# Substitutions in a nanobody against a LexA family protein

Target, a LexA family protein from Erysipelotrichales: MPTSYKEYFANYAKGDSMIGAGINDGDLLVFEKTNVLDNGSIGAFCVDNEEAVCKRIRKSEQGLIMLLPANEKYDPIIVDVENTCFRIVGKLALVISKR

Starting nanobody, numbered sequentially: QVQLQESGGGLVMTGGSLRLSCAVSGRSFSDYAIAWFRQAPGKEREFVSGMTGRVGVSYSADSVKDRFTISRDKTKNTVYLQMNSLKPEDTAVYYCAAARVLYAGNGGYDRKYKYWGQGTQVTVSS

The two are predicted to dock like this:
Amino acid sequence: MPTSYKEYFANYAKGDSMIGAGINDGDLLVFEKTNVLDNGSIGAFCVDNEEAVCKRIRKSEQGLIMLLPANEKYDPIIVDVENTCFRIVGKLALVISKR
Amino acid sequence: QVQLQESGGGLVMTGGSLRLSCAVSGRSFSDYAIAWFRQAPGKEREFVSGMTGRVGVSYSADSVKDRFTISRDKTKNTVYLQMNSLKPEDTAVYYCAAARVLYAGNGGYDRKYKYWGQGTQVTVSS
Repeated sequence: MPTSYKEYFANYAKGDSMIGAGINDGDLLVFEKTNVLDNGSIGAFCVDNEEAVCKRIRKSEQGLIMLLPANEKYDPIIVDVENTCFRIVGKLALVISKR
Repeated sequence: QVQLQESGGGLVMTGGSLRLSCAVSGRSFSDYAIAWFRQAPGKEREFVSGMTGRVGVSYSADSVKDRFTISRDKTKNTVYLQMNSLKPEDTAVYYCAAARVLYAGNGGYDRKYKYWGQGTQVTVSS
């Protein structure tokens, strides 16, 4: 039986909002293309048709989506369910640091 | 296109209360996150409190979360900020703003809001 194949894309981390998750400015981030993420996963998201951002997703029982930084300096982005200006575009698979 | 108009500002004594209103026109407020920002003279604009459009979940800055409550009236297409136990440091021009998602906080999030009201002055005297 053939196994399913996954598609990937890569982008560089910008800024320091995810340093608590081991992601530093300039790291190469590899994402599995998907529009579905488990609660608590790190992913890539498009908000308001802007360039994708890397955050941790939290889904609440009230149907809210929070995009959480991994850095106390920064505050959440909070999205209603069914918001058409929000898309999940990937699941973080690998971080490649330049250290 | 959405238009925002604040009202309800004024002069109040320390410990007093005010209720600000943000009337939303042109579109339903349910299509937008509505947030209150404030700016005191010589300071940067700061996030106060905001509410998501469809579900109506609120998020408030730590400095005000015990004293300020955001609410809404769907029939009047209006968002309110109830400000209790006011202190002199709450003196500022208060603005309501709209964006497609709630950017809850400082650090440049005010630049994510596309629509702004003209502001209403709140002055808290000793």

All structures and changes in binding described here were predicted by computation, not measured.

## L102W

With L102W in CDR3, the nanobody was expected to be a weaker binder than the starting design, which remained the reference. Leu102 had paired its backbone with target Ile78 and rested against that residue. The variant could not be placed reliably on the target, perhaps because tryptophan was too bulky here.

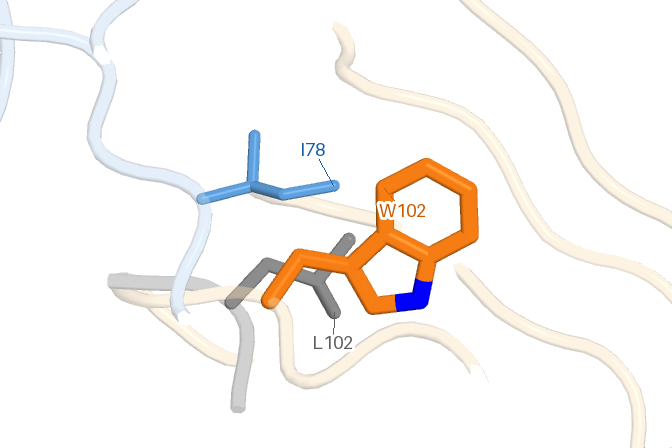
L102W beside target Ile78, with the old side chain gray, the new one orange and the target blue. Only one of the repeated predictions is pictured each time, with dashes for its possible hydrogen bonds; a bond that most other predictions lack is treated as absent in the text.

## Y103M

Y103M was expected to give a much weaker binder and was dropped. Tyr103 in CDR3 had lain against target Ile77, whereas methionine yielded no dependable binding geometry. A flexible chain may be a poor replacement for a broad, rigid ring on this hydrophobic surface.

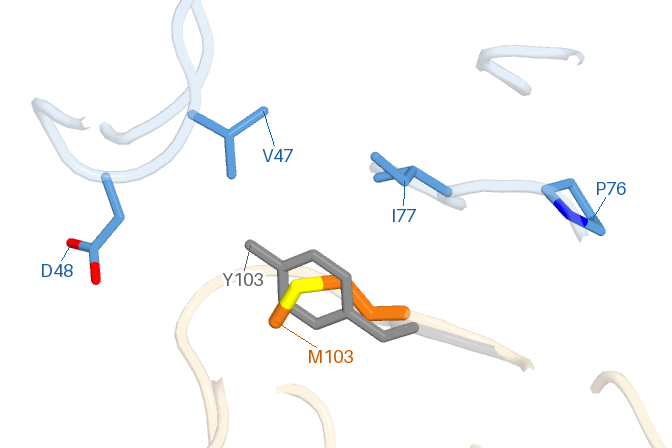
Y103M near target Val47, Asp48, Pro76 and Ile77.

## R54L and R100P

Together, R54L and R100P made for a much weaker predicted binder. Arg54 in CDR2 had hydrogen-bonded through its backbone to target Asp80. Arg100 in CDR3 had done likewise with target Asn83 while touching Asp48 and Cys85.

The variant's placement was uncertain. Removing positive charges near acidic residues could have hurt, as could proline's restriction of the backbone.

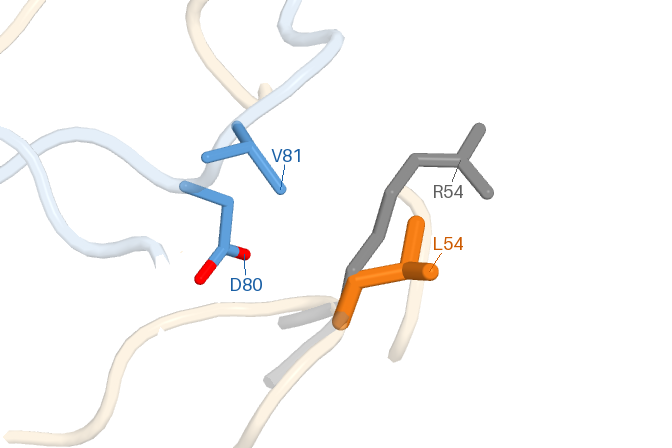
R54L overlaid on the reference's pose, near target Asp80 and Val81.

## Y59L and Y103W

The variant carrying Y59L and Y103W was expected to be a stronger binder and became the reference. Leu59 in CDR2 kept tyrosine's contacts with target Pro76 and Ile78, while Trp103 reached target Val47 as well as Ile77. The larger ring plausibly covered more hydrophobic surface, although neither substitution was tried alone.

Elsewhere, the backbones of binder Ser30 and Asp31 gained hydrogen bonds to target Asn83. Target Asp80 exchanged its earlier contacts with binder Thr52 and Arg54 for a salt bridge to Arg54.

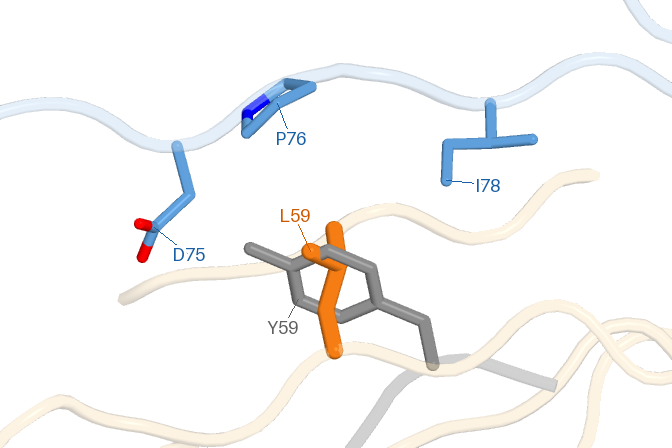
Y59L beside target Asp75, Pro76 and Ile78.

## A99G and V101A

Adding A99G and V101A produced a stronger predicted binder, and both were carried forward. Binder position 99 had no lasting target contact in either form. Val101 had touched target Val47, Val79 and Thr84, but alanine reached only Val79.

Between them, binder Arg100 gained contact with target Asp48 and a backbone hydrogen bond to Thr84. Smaller neighbours may have let CDR3 settle differently.

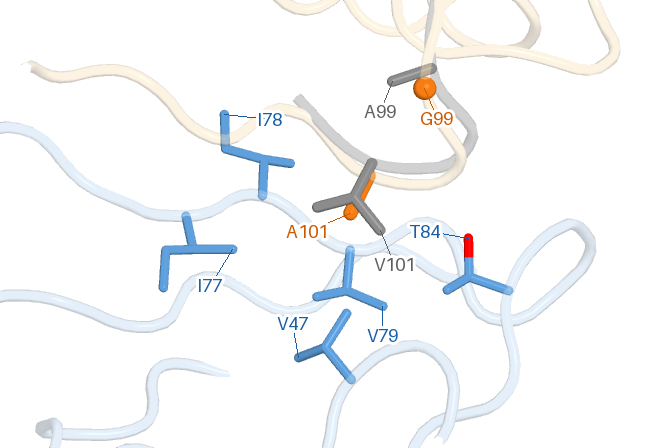
V101A and A99G with target Val47, Ile77, Ile78, Val79 and Thr84.

## R54D and R100K

A much weaker binder was expected from R54D with R100K, so the reference stood. Arg54 had formed a salt bridge with target Asp80, touched Glu82 and hydrogen-bonded to the Gln62 backbone. Arg100 had engaged target Asp48 and Thr84.

No trustworthy arrangement emerged for the variant. Repulsion between the new aspartate and the acidic target patch was a plausible cause, though lysine may also have contributed.

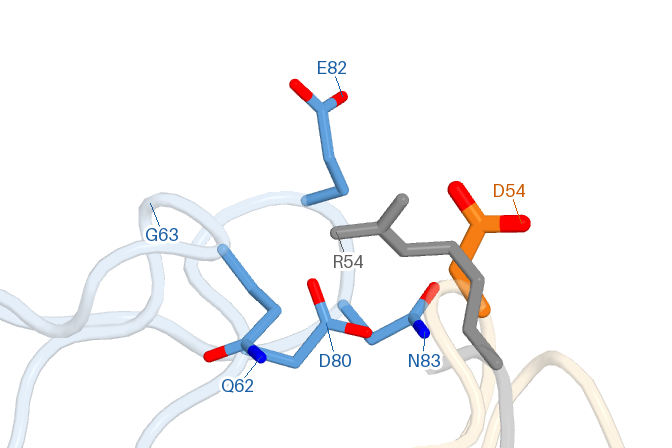
R54D near target Gln62, Asp80 and Glu82.

## D31S and L102F

D31S and L102F were expected to make a stronger binder, which took over as the reference. Position 31 in CDR1 only grazed target Asn83 before and after. Phe102 preserved leucine's backbone pairing and packing with target Ile78.

A flat ring may have suited that surface, but the contacts did not explain the gain. Indeed, binder Leu59 and Ala101 lost touch with target Ile78 and Val79, respectively, and binder Arg100 lost its hydrogen bond to target Thr84.

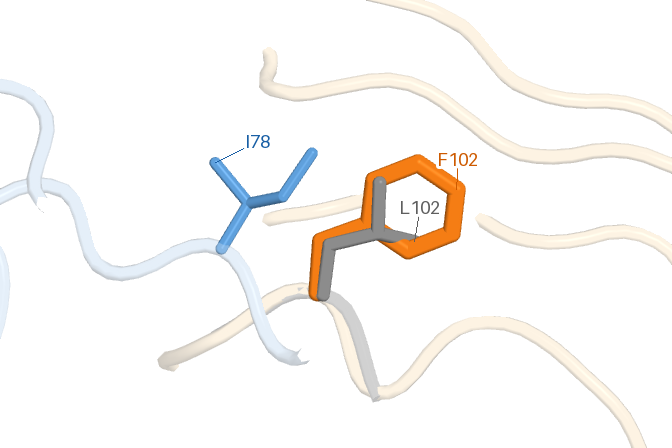
L102F against target Ile78.

## G99A

Restoring alanine through G99A gave a stronger predicted binder and a new reference. Residue 99 still made no persistent target contact, so the effect was probably indirect, with alanine limiting CDR3 flexibility. Binder Arg100 regained its backbone hydrogen bond to target Thr84 but lost a salt bridge to Asp48, and binder Tyr109 came against target Ile77.

This suggested that V101A had driven the earlier paired gain, although the surrounding sequence had since changed.

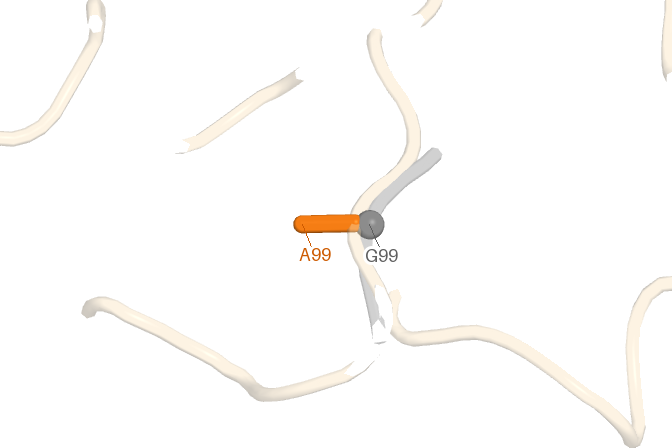
G99A, with no target residue near enough to show.

## L59R and K114P

With L59R and K114P, the nanobody was expected to be a much weaker binder. Arg59 kept leucine's contact with target Pro76, reached Ile78 and formed a salt bridge with Asp75. In CDR3, however, proline removed the salt bridge from Lys114 to target Glu50. That loss, or a distorted loop, may have outweighed the added contacts, but arginine itself could also have been unfavorable.

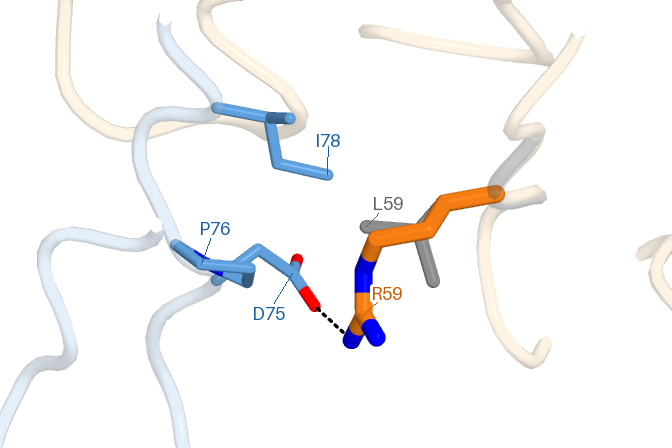
L59R beside target Asp75, Pro76 and Ile78.

## R100N and G105Q

The prediction for R100N with G105Q was a far weaker binder. Asn100 retained arginine's contacts with target Asp48 and Thr84 and added a hydrogen bond to Asp48. Gln105 lay against target Tyr74, where glycine had merely brushed Asp75.

Meanwhile, target Pro76 lost its contact with binder Leu59 and its backbone pairing with Ala104, and binder Tyr109 left target Ile77. The local gains apparently came at the expense of the neighbouring fit.

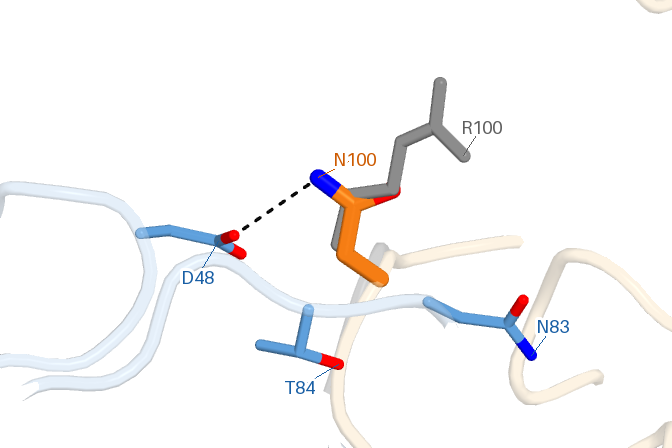
R100N among target Asp48, Asn83 and Thr84.

## V55L and W103S

Combining V55L and W103S was expected to yield a much weaker binder. In CDR2, Leu55 touched target Leu64 and Asp80 instead of valine's partners, Gln62 and Leu64. Ser103 only skimmed target Pro76, giving up tryptophan's hold on Val47 and Ile77.

Losing that hydrophobic cover was a likely cost. Binder Thr52, Arg54 and Leu59 also lost interactions with the target.

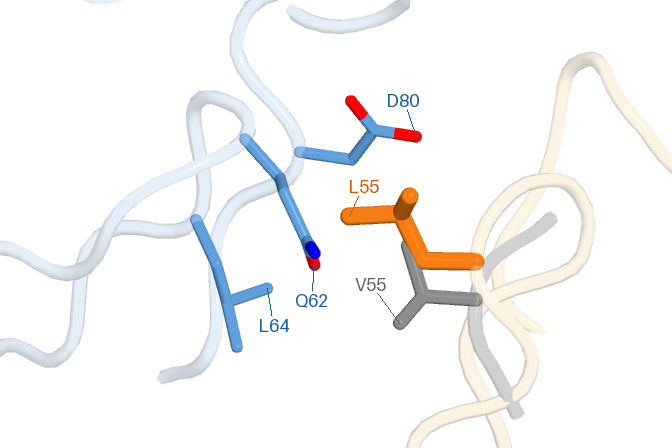
V55L near target Gln62, Leu64 and Asp80.

## A104T and G105A

A104T and G105A resulted in a far weaker predicted binder. Thr104 still hydrogen-bonded to the backbone of target Pro76, but alanine's backbone-to-backbone pairing was gone. Ala105, like glycine, hardly met target Asp75, and binder Leu59 shifted from target Pro76 to Asp75. This stretch of CDR3 may need small residues to keep its backbone aligned.

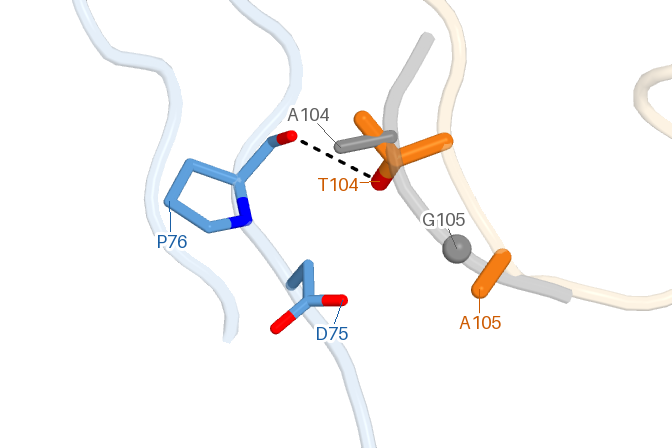
A104T and G105A beside target Asp75 and Pro76.

## V55T and W103Y

The variant with V55T and W103Y was expected to be a much weaker binder. Thr55 kept valine's contacts with target Gln62 and Leu64 but brought a polar hydroxyl to them. Tyr103 held target Ile77 without reaching Val47, consistent with a benefit from tryptophan's larger ring. New contacts from binder Ala101 to target Val79 and from binder Tyr109 to target Asp75 evidently did not compensate.

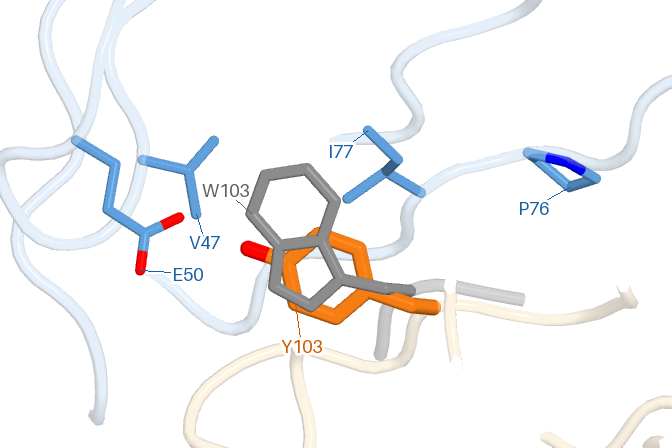
W103Y with target Val47, Glu50, Pro76 and Ile77.

## W103N and A104I

A far weaker binder was also predicted for W103N with A104I. Asn103 touched target Ile77 but not Val47, and Ile104 lost the backbone pairing with target Pro76. Packing by binder Thr52, Leu59 and Tyr109 disappeared too. Both reduced hydrophobic cover and crowding by the branched isoleucine could have contributed.

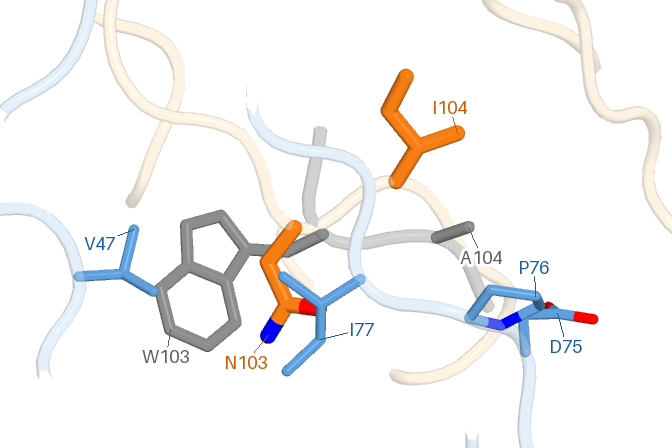
W103N and A104I near target Val47, Asp75, Pro76 and Ile77.

## T52V and F102I

T52V plus F102I was expected to make a much weaker binder. Position 52 in CDR2 moved from target Ile78 to Leu64 and Asp80, while Ile102 kept phenylalanine's interactions with target Ile78. Despite added packing elsewhere, binder Ala104 lost its backbone bond to target Pro76, suggesting a poorer seating of CDR3.

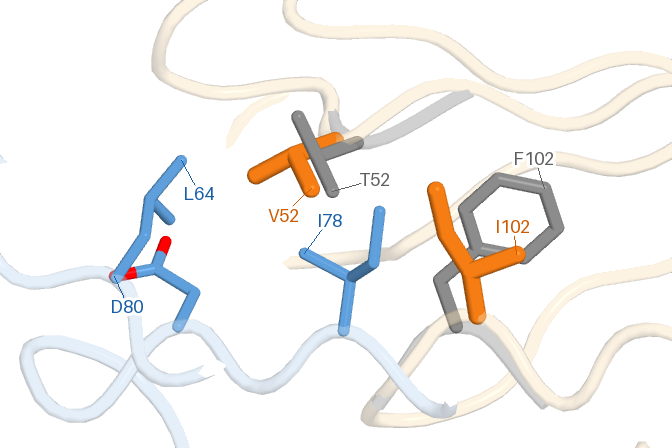
F102I and T52V with target Leu64, Ile78 and Asp80.

## L59R and F102W

Pairing L59R with F102W gave a far weaker predicted binder, leaving the reference unchanged. Arg59 again formed a salt bridge with target Asp75 and stayed on Pro76. Trp102 scarcely met target Ile77 and Ile78 and lost phenylalanine's backbone pairing, while binder Tyr109 slipped off target Ile77. As with L102W, tryptophan seemed too large, though Arg59 may have shared responsibility.

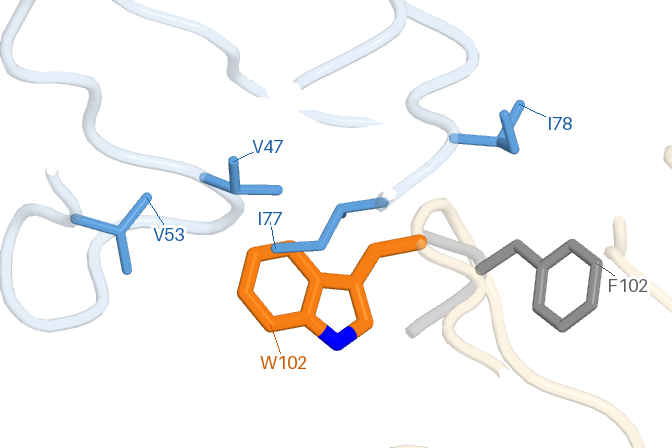
F102W near target Val47, Val53, Ile77 and Ile78.

## What the predictions favored

The best design was the reference reached with G99A. It differed from the start by D31S, Y59L, V101A, L102F and Y103W, and was expected to be a much stronger binder, with a confidently modelled interface.

Its sequence: QVQLQESGGGLVMTGGSLRLSCAVSGRSFSSYAIAWFRQAPGKEREFVSGMTGRVGVSLSADSVKDRFTISRDKTKNTVYLQMNSLKPEDTAVYYCAAARAFWAGNGGYDRKYKYWGQGTQVTVSS

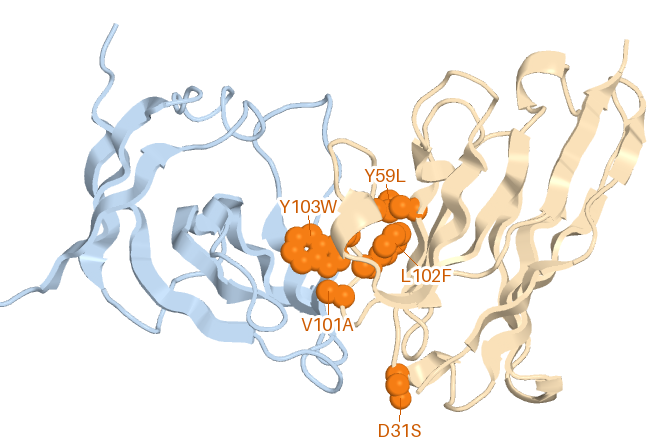
The final complex, with the target pale blue, the binder pale orange and side chains that differ from the start as orange spheres.

The predictions favored a CDR3 lying closely along target Pro76 to Ile78, held by backbone hydrogen bonds from binder positions 102 and 104. The preferred combination had phenylalanine at 102, tryptophan at 103 spanning target Val47 and Ile77, alanines at 99, 101 and 104, and glycine at 105.

Around this core, the binder's modestly sized Thr52, Val55, Val57 and Leu59 covered target Leu64, Pro76 and Ile78. Basic binder residues faced acidic target ones: Arg54 met Asp80 and Glu82, Arg100 lay against Asp48, and Lys112 and Lys114 paired with Glu50.

The clearest things to avoid were tryptophan at 102, methionine at 103 and glycine at 99. Paired substitutions also argued, less directly, against shrinking residue 103, enlarging 104 or 105, placing arginine at 59, or replacing Arg54, Val55 or Arg100. Added contacts did not improve predicted binding when the backbone pairing was lost.